User: The target is the bacterial UPF0102 protein C4541_11815.

Target sequence: MGLFNRKIGGFGEDIAEAFLKKKGYRILATNFYTPYGELDIIALEDDTLAFIEVKTRRTMKYDVPFASITEQKQKKIVRSALFYLSSCDIAFDEYRFDAVSIMFSRSGQCPNIEIIRNAFEAGEQVIL

Starting binder: EEDFRKSMEELQAIFEEIEEIESEEELREMLEDLEARFEESEEEYEELKERIEELSDEELDDHIERLINFLWLLVALEDVYERLEELEQ

Advisor: Every structure and change in binding described here is a prediction, not a measurement.

User: What do the binder mutations p.Met8His and p.Phe70Arg do together? Met8 rests against target Gly108, and Phe70 against target Phe11.

Advisor: The variant is predicted to bind about as tightly as the starting design, which remains the incumbent, the best so far. His8 hydrogen-bonds to the Gly108 backbone and Arg70 still meets Phe11, so the new contacts may simply replace the old.

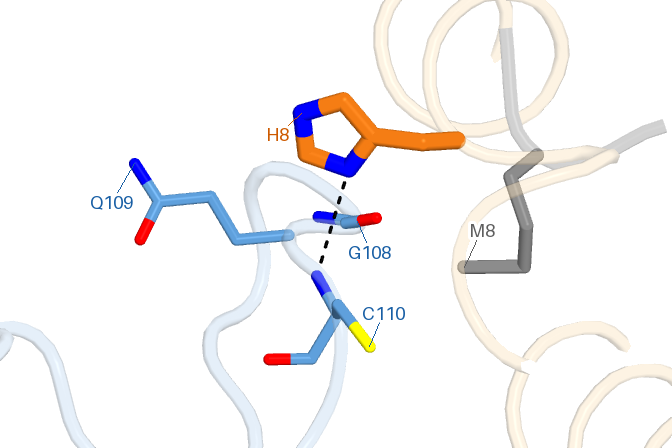
p.Met8His near target Gly108 and Cys110, with the old binder overlaid on the new pose, the old side chain gray, the new orange and target residues blue. In every panel, a dashed line is a polar contact in that particular model; the discussion ignores those that don't recur across predictions.

User: Binder Leu71 touches target Ile8, Ile15 and Phe104. What about p.Leu71Met?

Advisor: Predicted binding is essentially unchanged, so leucine stays. Met71 keeps Ile8 and Phe104 and trades Ile15 for target Phe11, suggesting that this hydrophobic patch accepts either side chain.

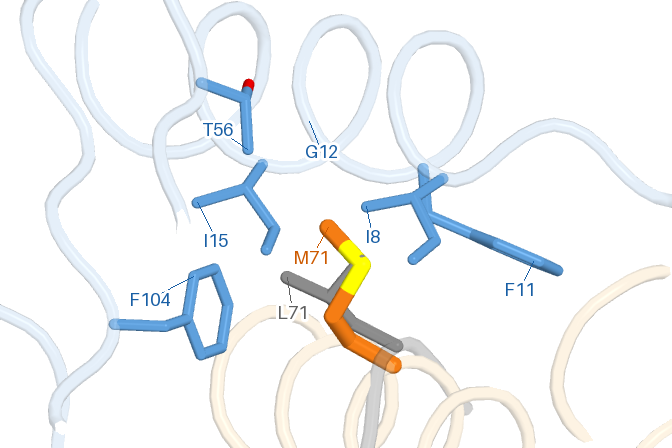
p.Leu71Met among target Ile8, Phe11, Ile15 and Phe104.

User: And p.Asp61Asn with p.Ile64Arg? Asp61 forms a salt bridge with target Lys22, and Ile64 lies against target Ala18.

Advisor: This variant is predicted to bind far more weakly and is dropped. No reliable bound structure emerges. Removing a negative charge and adding a bulky positive one near Lys22 could be responsible, but the two effects cannot be separated.

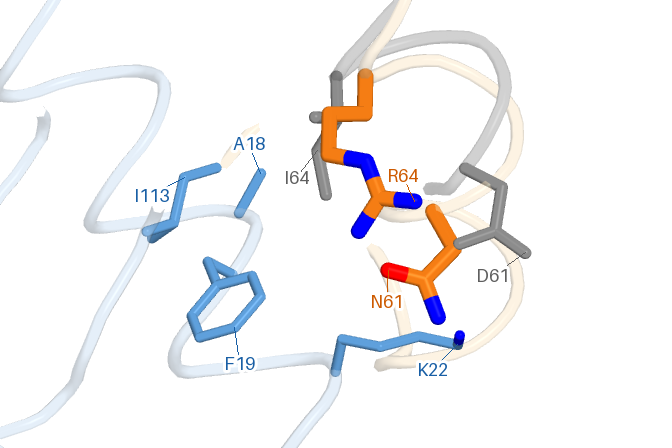
p.Asp61Asn and p.Ile64Arg, overlaid on the incumbent's pose near target Ala18 and Lys22.

User: Binder His63 grazes target Ala18, and Asp79 pairs with target Arg58. How do p.His63Tyr and p.Asp79Phe fare?

Advisor: With both, the binder is predicted to bind more tightly and becomes the incumbent. Tyr63 settles against Ala18, while Phe79 gives up the salt bridge and lies against target Arg106. The larger rings may bury more surface, though neither mutation can be credited alone.

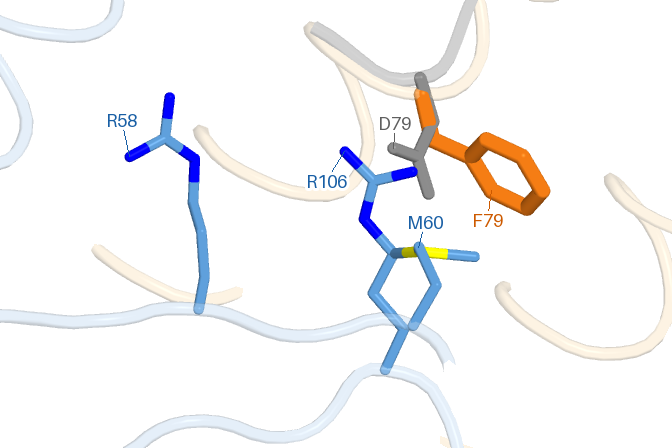
p.Asp79Phe beside target Arg58 and Arg106.

User: What about p.Glu78Leu? Glu78 touches target Phe4 and forms salt bridges with target Arg58 and Arg106.

Advisor: The leucine variant is predicted to bind more weakly, so glutamate stays. Leu78 contacts target Phe4, Ile8 and Arg58, but that packing apparently cannot replace a negative charge between the arginines.

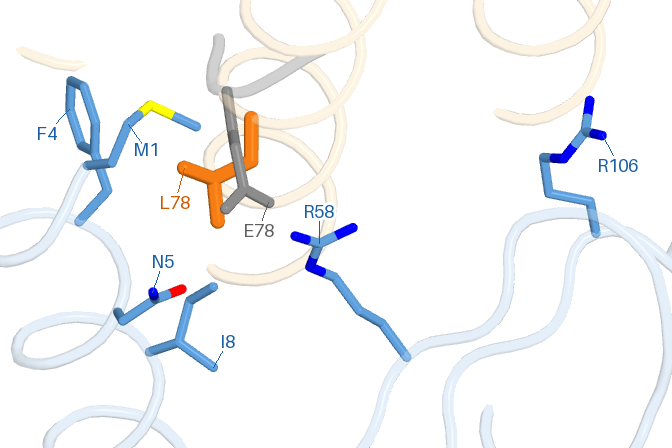
p.Glu78Leu among target Phe4, Ile8, Arg58 and Arg106.

User: Binder Phe4 brushes target Cys110, and Phe79 leans on target Arg106. What follows from p.Phe4Met and p.Phe79Gln?

Advisor: Predicted binding hardly moves, and the incumbent stands. Neither new residue holds a lasting contact with the target, which suggests that the ring at 79 is dispensable.

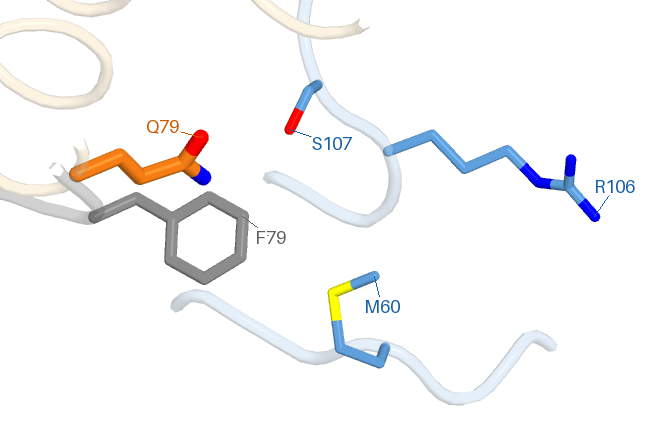
p.Phe79Gln near target Met60, Arg106 and Ser107.

User: Binder Leu60 sits against target Ala18 and Lys22. What does p.Leu60Trp do?

Advisor: The binder is predicted to bind much more weakly, so Leu60 is kept. Its placement becomes too uncertain to read contacts from. Tryptophan is probably too large for a site this close to the target helix.

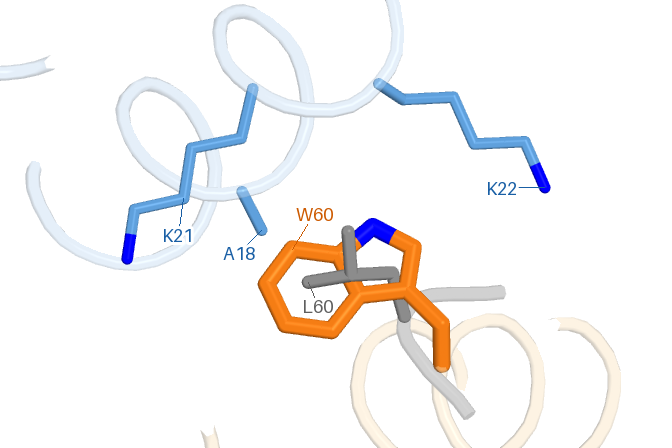
p.Leu60Trp beside target Ala18, Lys21 and Lys22.

User: And p.Tyr45Val? Tyr45 touches target Phe11 and hydrogen-bonds to target Asp14.

Advisor: The variant is predicted to bind about as well as the incumbent, which stays. Val45 loses the hydrogen bond and only skims Phe11. Binder Lys49 gains contact with Asp14, which may compensate.

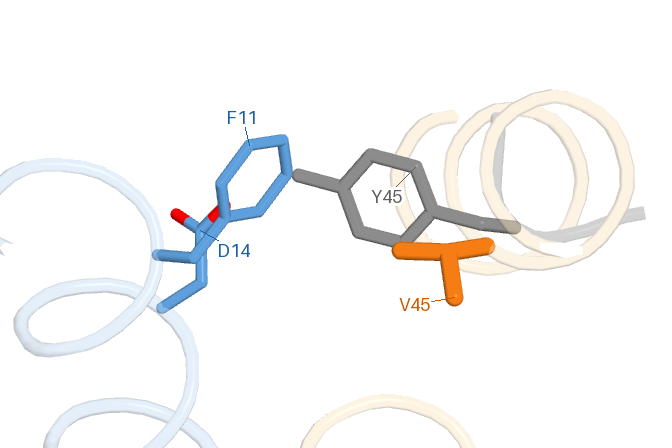
p.Tyr45Val beside target Phe11 and Asp14.

User: Binder Glu78 touches target Phe4 and bridges Arg58 and Arg106, and binder Glu82 also pairs with Arg106. What about p.Glu78Met with p.Glu82Val?

Advisor: This combination is predicted to bind more weakly and is set aside. Met78 keeps only target Phe4, and Val82 makes no stable contact. As with leucine at 78, lost salt bridges are the likely cost, though here either mutation could contribute.

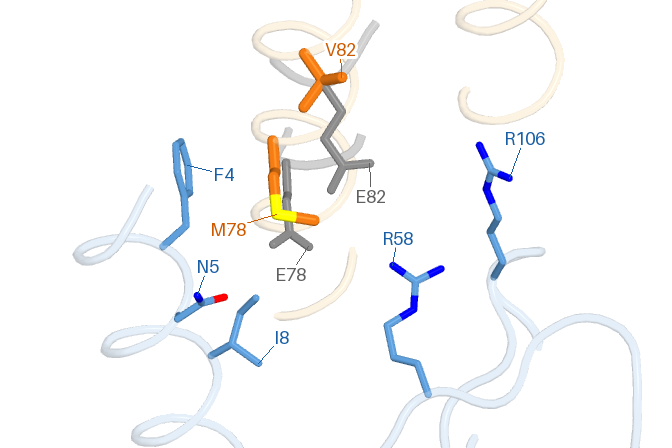
p.Glu78Met and p.Glu82Val near target Phe4, Arg58 and Arg106.

User: What happens with p.Glu53Lys? Glu53 pairs with target Lys21 but lies near the like charge of target Glu17.

Advisor: No real change in binding is predicted, and Glu53 remains. Lys53 makes only glancing contact with Lys21. Losing an attraction and relieving a repulsion may roughly cancel.

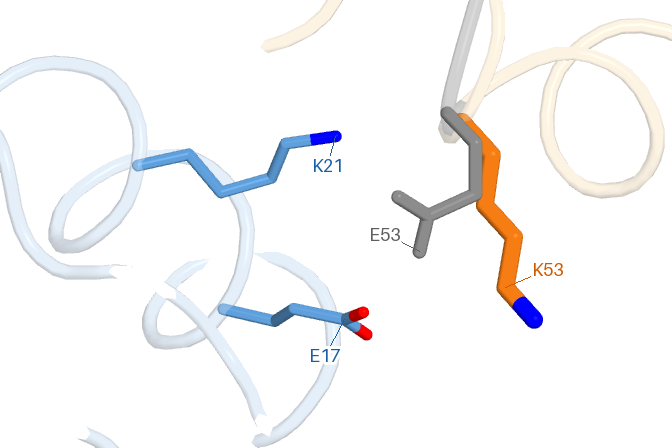
p.Glu53Lys near target Glu17 and Lys21.

User: Binder Phe15 rests on target Arg106, and Tyr63 on target Ala18. How do p.Phe15Glu and p.Tyr63Glu fare?

Advisor: The incumbent stays, because this variant is predicted to bind far more weakly. It has no dependable pose to explain why. Losing both rings may remove useful packing, and Glu63 might be repelled by target Asp14 and Glu17.

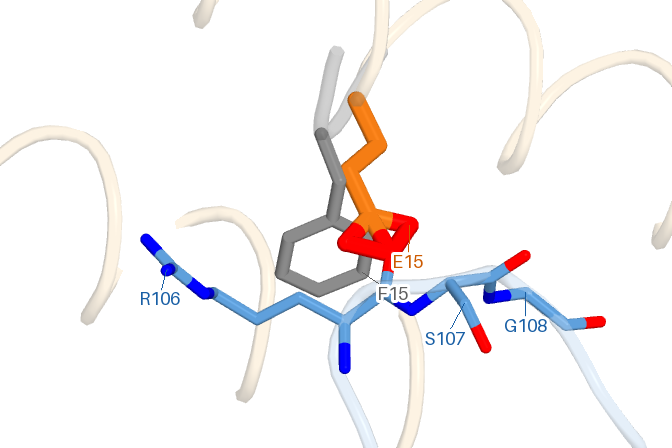
p.Phe15Glu beside target Arg106, Ser107 and Gly108.

User: What about p.Phe15Tyr alone, at that same contact with target Arg106?

Advisor: Predicted binding is about level, so phenylalanine is retained. Tyr15 has no persistent target contact, implying that this packing against Arg106 is not essential by itself.

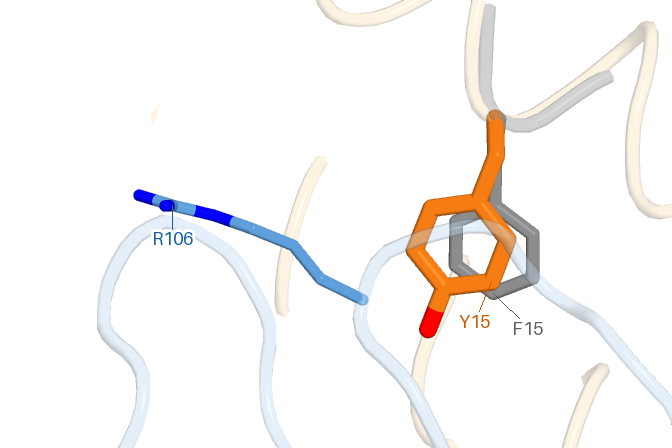
p.Phe15Tyr near target Arg106.

User: And p.Phe4Glu with p.Met8Gln? Both old residues lightly brush target Cys110, and Met8 also brushes target Pro111.

Advisor: The variant is predicted to bind much like the incumbent and is not carried forward. Gln8 lies against Cys110, while Glu4 finds no regular partner. This end of the binder's first helix seems to contribute little.

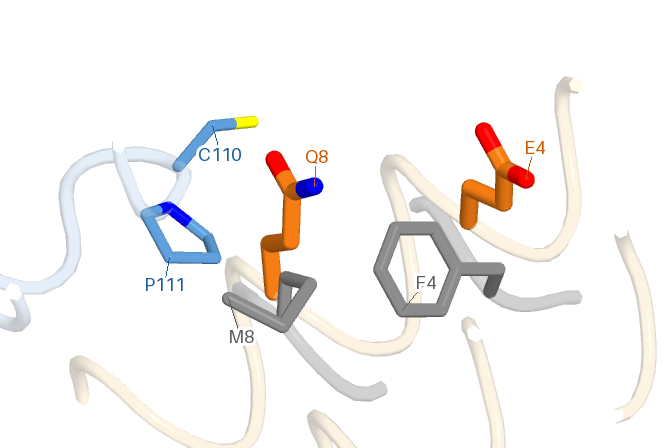
p.Phe4Glu and p.Met8Gln near target Cys110 and Pro111.

User: Binder Phe70 contacts target Phe11, and Leu77 contacts target Phe4. What do p.Phe70Met and p.Leu77Met do?

Advisor: Together they give a new incumbent, predicted to bind more tightly. Each methionine keeps its predecessor's partner. Flexible, sulfur-containing chains may fit those rings better, but the contacts do not explain the gain or show which mutation supplies it.

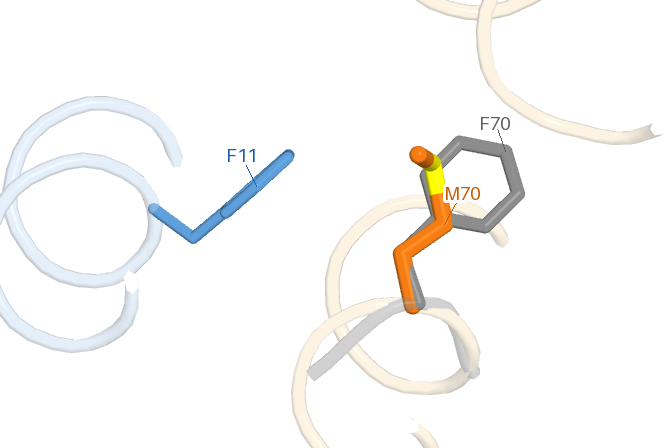
p.Phe70Met beside target Phe11.

User: Binder Trp72 lies against target Phe104, Ser105 and Gly108. What about p.Trp72Leu?

Advisor: This variant is predicted to bind more tightly and takes over as the incumbent. Leu72 only grazes target Ser105, Gly108 and Gln109. Among other shifts, binder Val75 moves from target Arg58 to Phe104, and binder Phe15 gains target Ser107. Removing the bulky ring may let its neighbours settle against this loop.

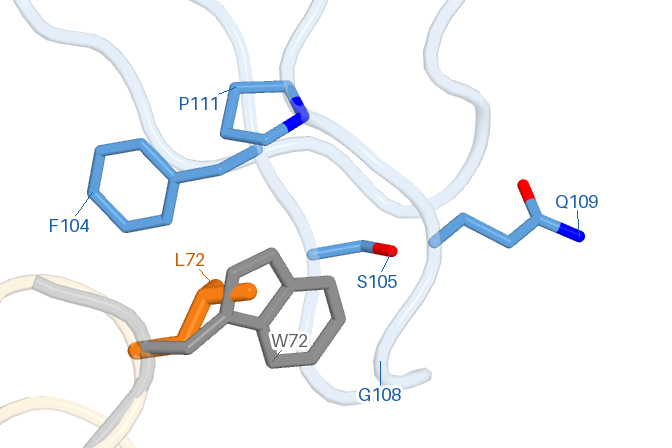
p.Trp72Leu among target Phe104, Ser105, Gly108 and Gln109.

User: And p.Gln12Lys, where Gln12 touches target Ser107?

Advisor: Binding is predicted to stay about the same, so Gln12 is kept. Lys12 just skims target Ser107 and Gly108, suggesting that close contact here matters little.

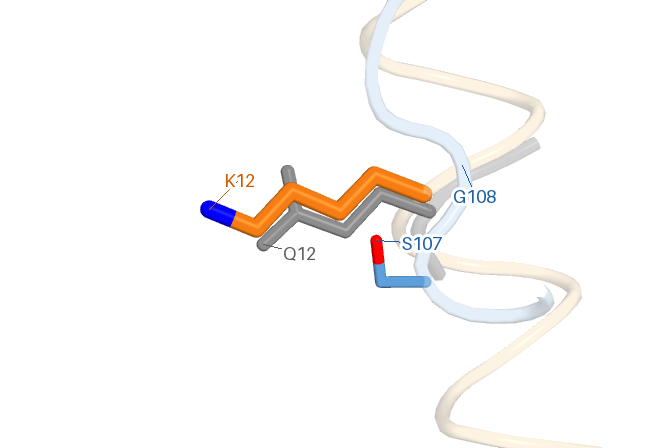
p.Gln12Lys near target Ser107 and Gly108.

User: Which design is best overall?

Advisor: The incumbent, carrying p.His63Tyr, p.Phe70Met, p.Trp72Leu, p.Leu77Met and p.Asp79Phe, is predicted to bind far more tightly than the starting design.

Its sequence: EEDFRKSMEELQAIFEEIEEIESEEELREMLEDLEARFEESEEEYEELKERIEELSDEELDDYIERLINMLLLLVAMEFVYERLEELEQ

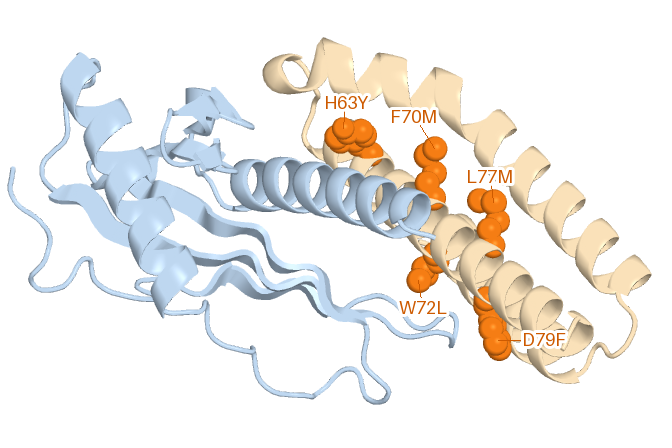
The final complex, with the target pale blue, the binder pale orange and side chains that differ from the start as orange spheres.

User: What does this target want from a binder?

Advisor: The predictions favor a hydrophobic face on the binder's third helix. Leu67, Met70, Leu71, Leu74, Val75 and Met77 cover target Phe4, Ile8, Phe11, Ile15 and Phe104, although the roles of 67, 74 and 75 rest on modelled contacts alone. The methionines are favored as a pair, and leucine is preferred to tryptophan at 72.

Around target Ala18 and Lys22, they favor binder Leu60, Tyr63 and Ile64 for packing, with Asp61 supplying a salt bridge. Target Arg58 and Arg106 are best matched by an acidic residue at 78, possibly helped by binder Glu82. Binder positions 4, 8, 12, 45 and 53 tolerate the substitutions tried.

The predictions argue against tryptophan at 60 and against trading Glu78 for a hydrophobic residue. They also disfavor Asn61 combined with Arg64, and glutamates at both 15 and 63.